# Designing a minibinder against SufU

The target is the zinc-dependent sulfurtransferase SufU from Deinococci.

Target sequence: MGLLEELYREIILRHYKNPQNYGELPGARLRVKGENPSCGDQVELQIETDGQRITELRFLGQGCAISQASASLMTELVKGKSWEEALALERKFKAMVVDGAPPAPELGDLAALSGVHRLPARVKCATLAWNALEQAAREAAGG

Starting binder: SPEEEREEKILFALLDILFGLNEMFDATDDPGERRAIARAMRRTVRLIHKYAPYEAGFIRDIEEDVEYIVNN

Co-folded model of the target and the binder:
Amino acid sequence: MGLLEELYREIILRHYKNPQNYGELPGARLRVKGENPSCGDQVELQIETDGQRITELRFLGQGCAISQASASLMTELVKGKSWEEALALERKFKAMVVDGAPPAPELGDLAALSGVHRLPARVKCATLAWNALEQAAREAAGG
Amino acid sequence: SPEEEREEKILFALLDILFGLNEMFDATDDPGERRAIARAMRRTVRLIHKYAPYEAGFIRDIEEDVEYIVNN
């Protein structure tokens, strides 16, 4: 399977066209924005948390297929998890897309983004939502 | 609609061609073969723009990735 097919698998295109957890979360206590300066991709995470767990999570934004699918898949994976668990997943995801590590099983469908490490310009796209999540974790800890 | 369905079938057929060309590009170290395949990949992207214009957003992303691949 070549790089383009790996990156643009049906699951990536499906999450781009019909993202999960897309939209506003009214009353969200945490709202964190991220931007990819290379192409202007933007994300905003809107989060309900009890301080330990991500109890609800939505995202808004615009961007490339990679950034939108990554955000959609991330929200499915981390909703309901503790902040500690979510950050552990972020480290595994970044090891895959930045360093080319084999996909950890816990990443599930995010393994479809494993080809990103071969396209440096797409690394920032893939990590955009995860960087915003990391910032949200810091704010949830009370700064 | 029948017209949207036809356009979508054309799009996926062209994407299959593009993916196959990418695989061929990755499989050869011969500069002449790589140039010929790169030209075919670029032509395929142009056909997608022409015959599947409603998908222009994600096609622009693929075009950028094609240019990176063929130049590196």
């Amino acid at each position: 399977m070549g790089l383009l097919e790996e990156l643009y698998r049906e699951i990536i295109l499906r999450h781009y066209k019909n993202p999960q957890n897309y939209g506003e979360l009214p009353g969200a206590r945490l709202r964190v924005k991220g931007e990819n300066p290379s192409c202007g991709d933007q994300v905003e995470l809107q989060i309900e948390t009890d301080g330990q767990r991500i109890t609800e999570l939505r995202f808004l934004g615009q961007g490339c297929a990679i950034s939108q699918a990554s955000a959609s898949l991330m929200t499915e994976l981390v909703k309901g998890k503790s902040w500690e668990e979510a950050l552990a997943l972020e480290r595994k995801f970044k090891a895959m897309v930045v360093d080319g590590a084999p996909p950890a099983p816990e990443l599930g469908d995010l393994a479809a983004l494993s080809g990103v490490h071969r396209l440096p310009a797409r690394v920032k796209c893939a990590t955009l939502a995860w960087n915003a999540l990391e910032q949200a974790a810091r704010e949830a800890a009370g700064g | 609609s029948p017209e949207e369905e036809r356009e979508e079938k054309i799009l996926f057929a062209l994407l299959d061609i593009l993916f196959g060309l990418n695989e061929m590009f990755d499989a050869t170290d011969d500069p002449g073969e790589r140039r010929a395949i790169a030209r075919a990949m670029r032509r395929t992207v142009r056909l997608i723009h022409k015959y599947a214009p409603y998908e222009a957003g994600f096609i622009r992303d693929i075009e950028e990735d094609v240019e990176y691949i063929v130049n590196n």

All structures and binding outcomes here are computer predictions, not measurements.

## Helices 1 and 3 of the binder

The first design changes the binder by E23→S and D61→P, which together are predicted to be neutral. S23 loses the hydrogen bond to the target's M1 backbone. P61 keeps contact with target C64 and R122 but drops the bond to target A65, which binder G57 picks up, perhaps compensating. Neither substitution is kept.

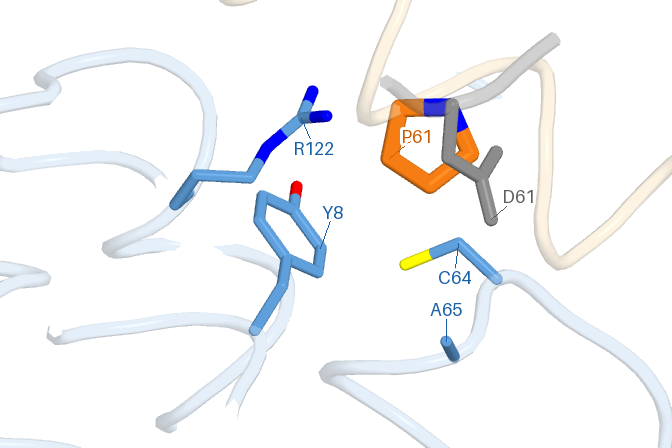
D61→P beside target Y8, C64, A65 and R122, with the old side chain gray, the new one orange and target residues blue. Dashes in these pictures mark polar contacts in a single prediction; a bond that most other predictions lack is treated as absent in the text.

With F19→R and I69→Y, predicted binding is weaker than at the start. F19 lies against target L4, E5 and Y8, whereas arginine reaches only E5. Position 69 leaves target L3 and L4 for M1. The binder shifts and its L18 and N22 also lose hold of target L4, suggesting that hydrophobic packing there anchors the pose.

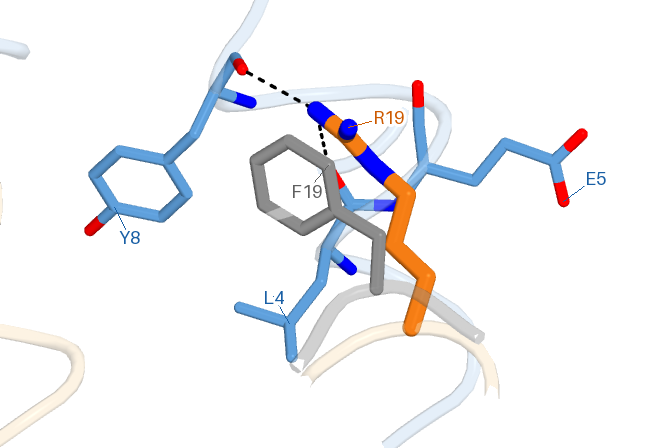
F19→R with target L4, E5 and Y8.

The combination E55→P, E64→D, D65→E and V66→Y ranks far lower. The binder cannot be placed reliably, so its new contacts are unknown. Originally E55 forms a salt bridge with target K17, and E64 and D65 with target R122. Altered charge or reach could disrupt these, though no single substitution can be blamed.

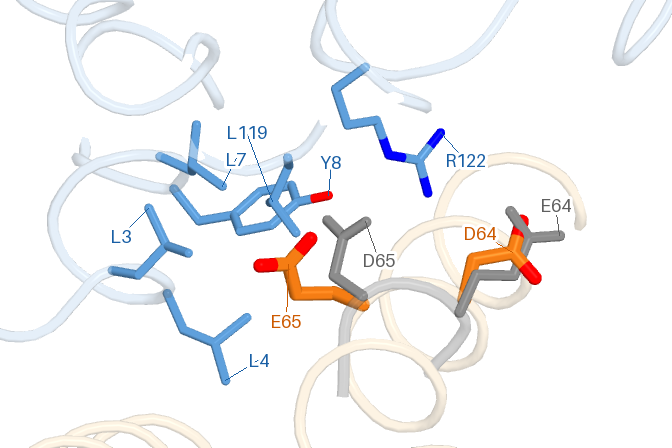
D65→E and E64→D, overlaid on the earlier pose, near target Y8, L119 and R122.

Together, E23→Q, E64→Y, D65→E and I69→Q are predicted to impair binding severely, again leaving the pose uncertain. They remove an acid paired with target R122 and put a polar group where I69 meets target L3 and L4. Like the previous design, this one lengthens D65, whose reach may matter for bonding to both target Y8 and R122.

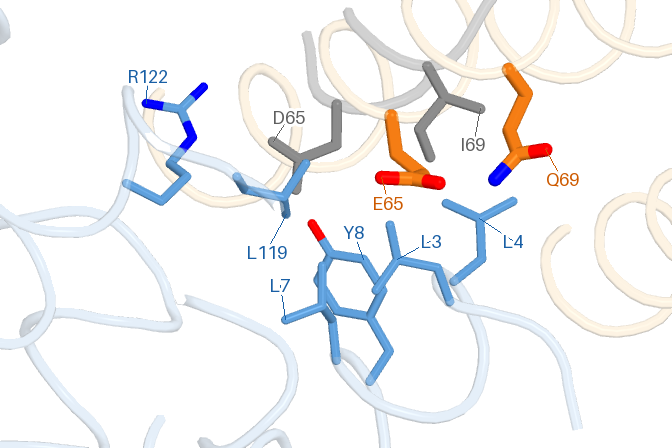
D65→E and I69→Q with target L3, L4, Y8 and R122.

A design with D61→W and I62→Y comes out far behind in the prediction, without a dependable pose. D61 sits against target C64, A65 and R122, and I62 against target Y8. Two large rings may not fit there.

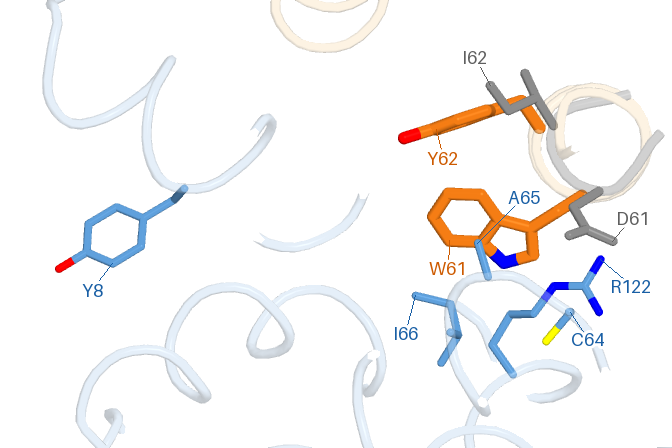
D61→W and I62→Y among target Y8, C64, A65 and R122.

## Around the target's N-terminus

The set F19→Y, E64→W, Y68→E and I69→V is predicted to be deleterious. Y19 preserves the phenylalanine's contacts and adds a hydrogen bond to the target's Y8 backbone. However, W64 gives up the salt bridge to target R122, E68 loses most of the packing against target L119 and P120, and V69 reaches target L4 but not L3. These losses probably outweigh the new bond.

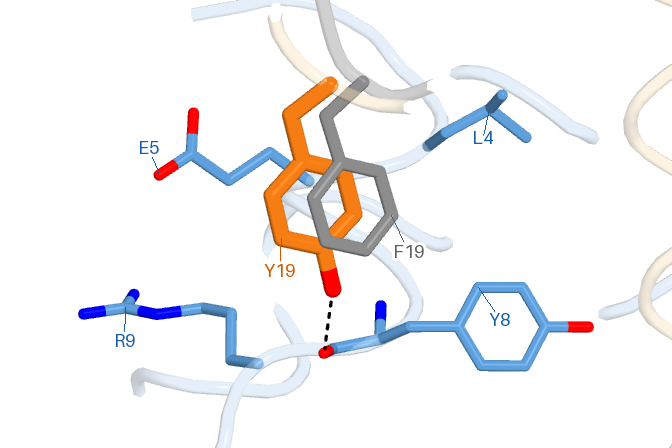
F19→Y with target L4, E5, Y8 and R9.

On its own, L18→F ranks lower. Leucine rests against target L4, but phenylalanine finds no lasting partner, and binder N22 and E23 lose hydrogen bonds to the target backbone at L3 and M1. Shape seems to matter here as well as hydrophobicity.

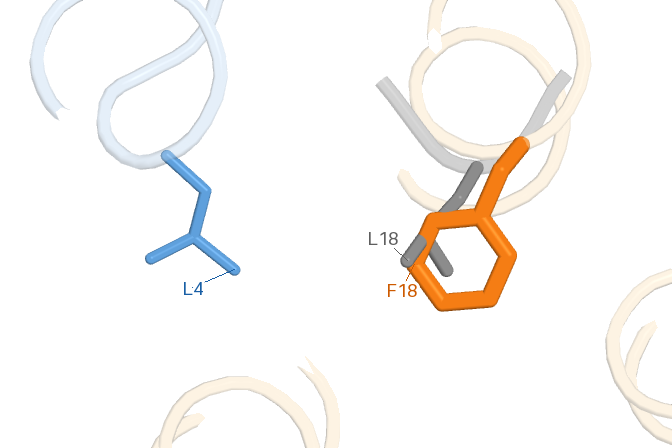
L18→F next to target L4.

The pair N22→E and E23→L is predicted to improve binding and is carried forward. E22 keeps the asparagine's hydrogen bonds to the backbone of target L3 and L4, and extends its packing from L4 to G2 and L3. A carboxylate generally suits the exposed backbone amides at the start of a helix, which may explain the gain. L23 loses the bond to target M1 and only grazes G2; the effects of the two substitutions are not separated.

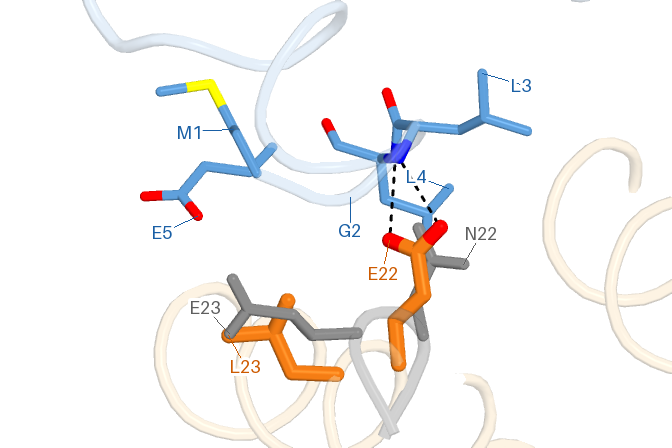
N22→E and E23→L along target M1 to E5.

Added to this new best design so far, I69→R makes predicted binding much weaker. The isoleucine's packing against target L3 and L4 disappears, and arginine lands near target R118, apparently trading hydrophobic contact for repulsion.

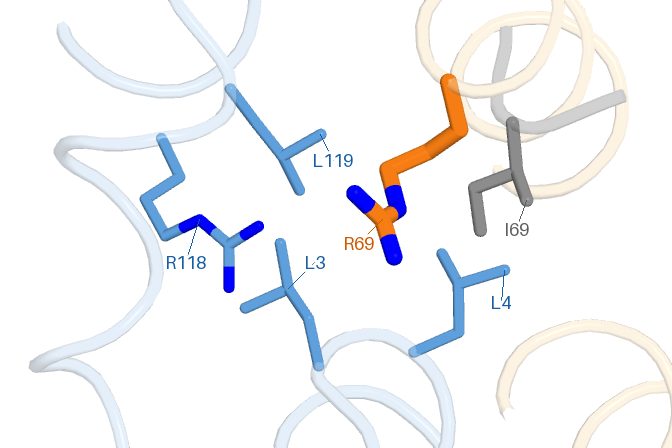
I69→R with target L3, L4, R118 and L119.

F12→M with E22→A comes out behind in the prediction. F12 lies against target E10 and L13, while methionine only brushes L13. A22 still touches target L4, but its methyl group cannot form the glutamate's hydrogen bonds. Either loss could account for the result.

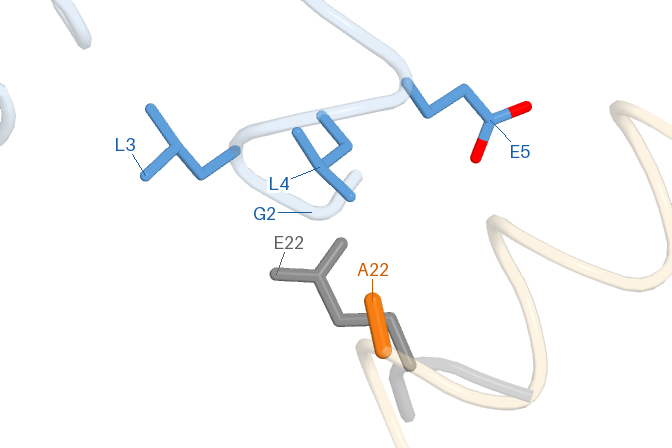
E22→A beside target G2, L3, L4 and E5.

## The target's L119–R122 stretch

Y68→W leaves predicted binding essentially unchanged and is not adopted. In the best design so far, tyrosine contacts target L119; tryptophan covers P120 as well. Either ring seems adequate for this nonpolar patch.

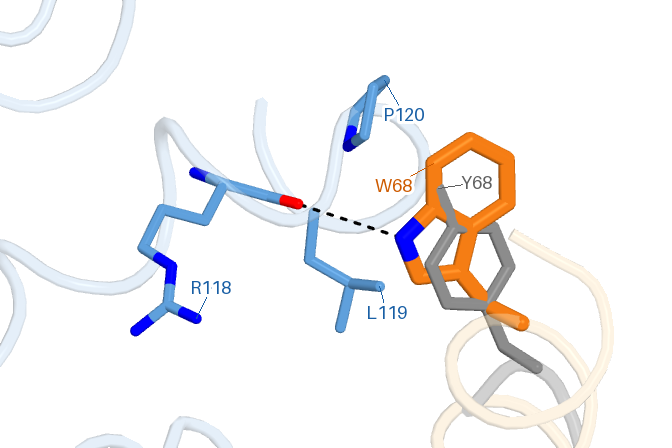
Y68→W with target R118, L119 and P120.

The charge reversal E64→R is predicted to impair binding. A salt bridge to target R122 gives way to neighbouring positive charges, and binder D61 and E55 lose contacts too. Since this substitution is made alone, it supports a preference for an acid at 64.

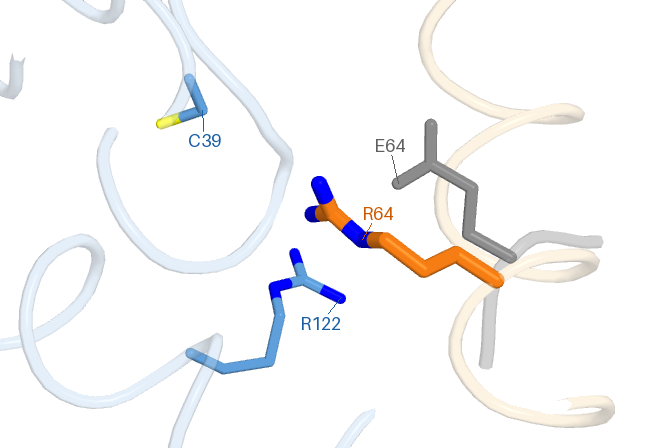
E64→R near target C39 and R122.

## The target's Y8–K17 face and its surroundings

With E8→R, F19→V, M41→R and D61→S, the design ranks far lower and has no trustworthy pose. Binder E8 loses the charge that pairs it with target K17, and position 19 loses the ring spanning target L4, E5 and Y8. Position 41, at the edge of target L4, becomes charged, while 61 shrinks beside target C64. Their individual effects cannot be resolved here.

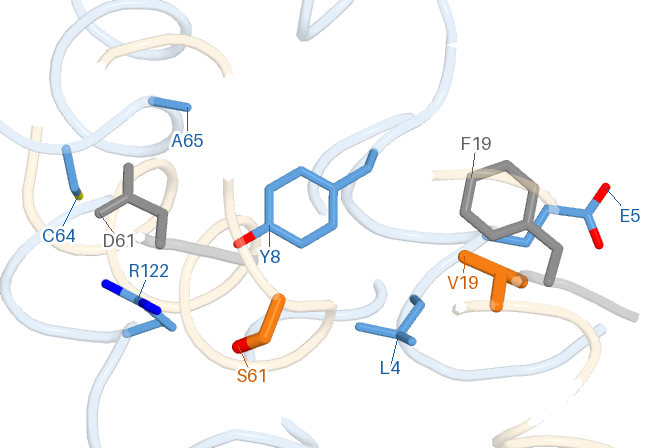
F19→V and D61→S, overlaid on the earlier pose, with target L4, Y8, C64 and R122.

E22→D plus F58→W is predicted to be neutral and is not retained. Aspartate preserves the bonds to the backbone of target L3 and L4, with less packing. W58 stays on target L13 and Y16 but exchanges Y8 for K17. Binder D26 gains a salt bridge to target R118 while binder E8 and F12 lose contacts, so the changes may cancel.

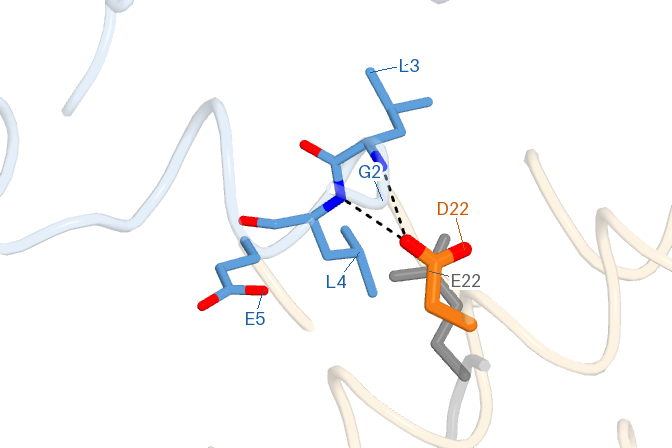
E22→D with target G2, L3, L4 and E5.

Predicted binding is much weaker with F12→L, F25→L, R43→E and E55→F, and no reliable complex emerges. Beforehand, F12 touches target E10 and L13, and E55 pairs with target K17. F25 and R43 have no consistent target partner, so any effect of theirs may act through the binder's own fold.

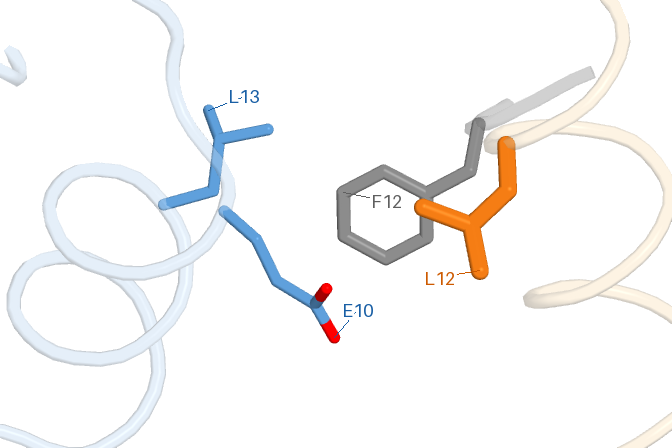
F12→L, overlaid on the earlier pose, beside target E10 and L13.

D61→S alone comes out ahead in the prediction and joins E22 and L23 in the best design so far. Serine gives up contact with target C64, keeps the hydrogen bonds to target A65 and R122, and adds packing and a backbone hydrogen bond to target Y8. The smaller residue may let helix 3 settle closer to that tyrosine, although binder F19 loses contact with it. The earlier setback involving D61→S therefore probably stems from the accompanying substitutions.

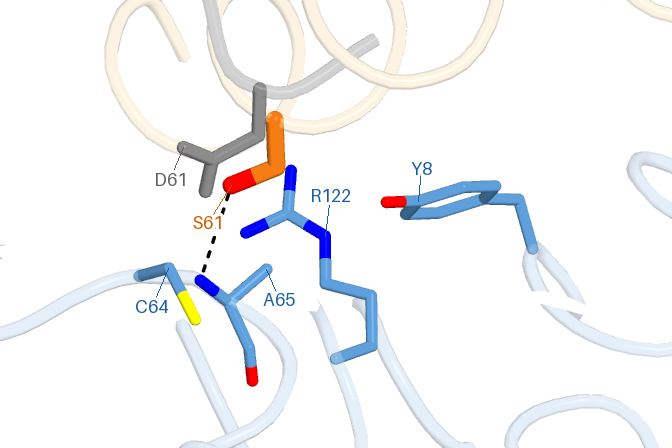
D61→S among target Y8, C64, A65 and R122.

M24→A is predicted to be deleterious. Neither residue contacts the target consistently, so direct contacts do not explain this. Binder E8 and E55 lose packing against target L13 while binder F19 regains target Y8, hinting at an indirect effect.

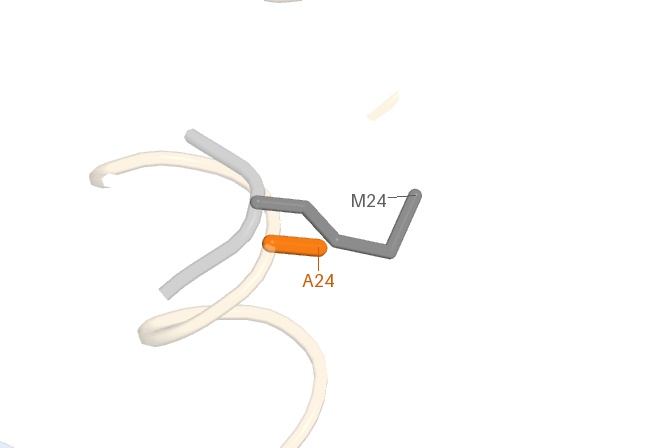
M24→A, with no target residue close enough to draw.

Combining G57→Y, S61→L, E64→Y and I69→W puts the design far behind in the prediction, with its placement unresolved. All four add bulk: at 57 near target Y16, at 61 by target Y8 and A65, at 64 by target R122, and at 69 by target L3 and L4. Crowding and loss of the acid at 64 are both plausible causes.

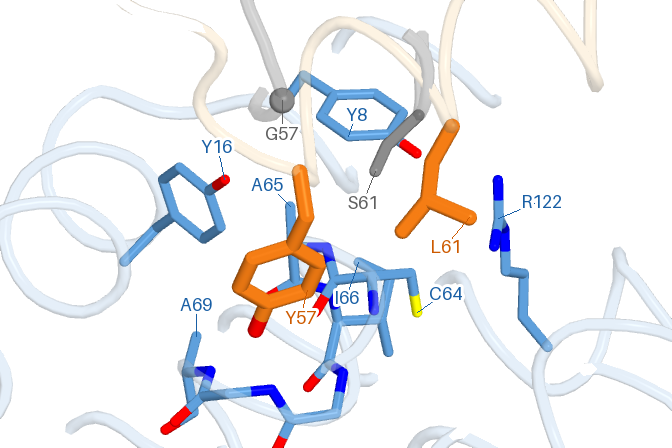
S61→L and G57→Y, overlaid on the earlier pose, with target Y8, Y16, A65 and R122.

The set G20→E, A27→D, I48→M and E55→F ranks higher and is kept. Only position 55 has steady target contacts: phenylalanine lies against target L13 and K17, as glutamate does, but without the salt bridge. A ring may suit their nonpolar surfaces, yet the contacts do not clearly explain the gain. E55→F also appears in an earlier design that ranks far lower, and it cannot be credited alone.

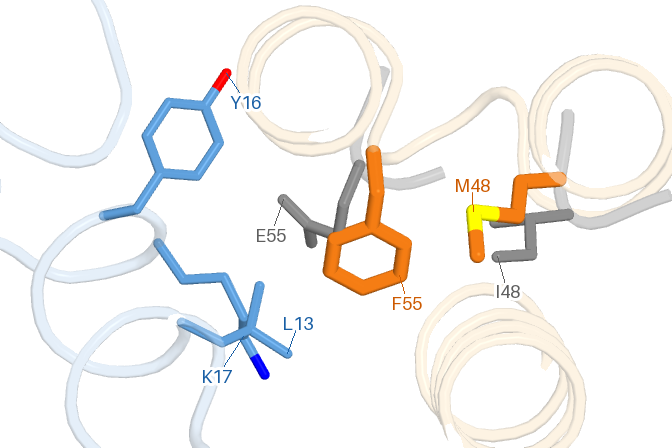
E55→F and I48→M with target L13, Y16 and K17.

## The whole interface

This last design is the best overall, with predicted binding far stronger than at the start. It carries G20→E, N22→E, E23→L, A27→D, I48→M, E55→F and D61→S.

Final binder: SPEEEREEKILFALLDILFELELMFDDTDDPGERRAIARAMRRTVRLMHKYAPYFAGFIRSIEEDVEYIVNN

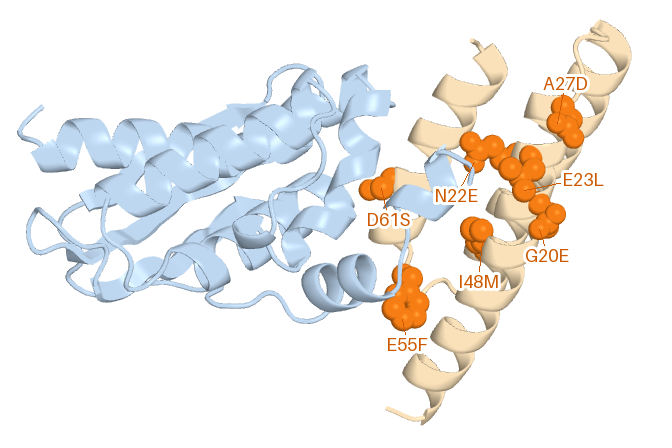
The final complex, with the target pale blue, the binder pale orange and side chains that differ from the start as orange spheres.

At the target's N-terminus, the predictions favor hydrophobic binder residues L18, F19 and I69 around target L4. They also favor a hydrogen-bond acceptor at binder position 22 for the backbone of target L3 and L4, with glutamate in the best design.

Around target Y8 and R122, they favor a small serine at binder position 61, with I62 and the acids E64 and D65 retained. An aromatic residue at 68, tyrosine or tryptophan, covers target L119 and P120. Binder F12, F55 and F58 surround target L13, while binder E4 and E8 pair with target K17.

The predictions argue against arginine at binder positions 64 and 69, near the target's own arginines, and against phenylalanine at 18 or alanine at 24. Bulky replacements at 57, 61 and 62, a longer acid at 65 and loss of the ring at 19 also look unfavorable, though that evidence comes only from combined substitutions.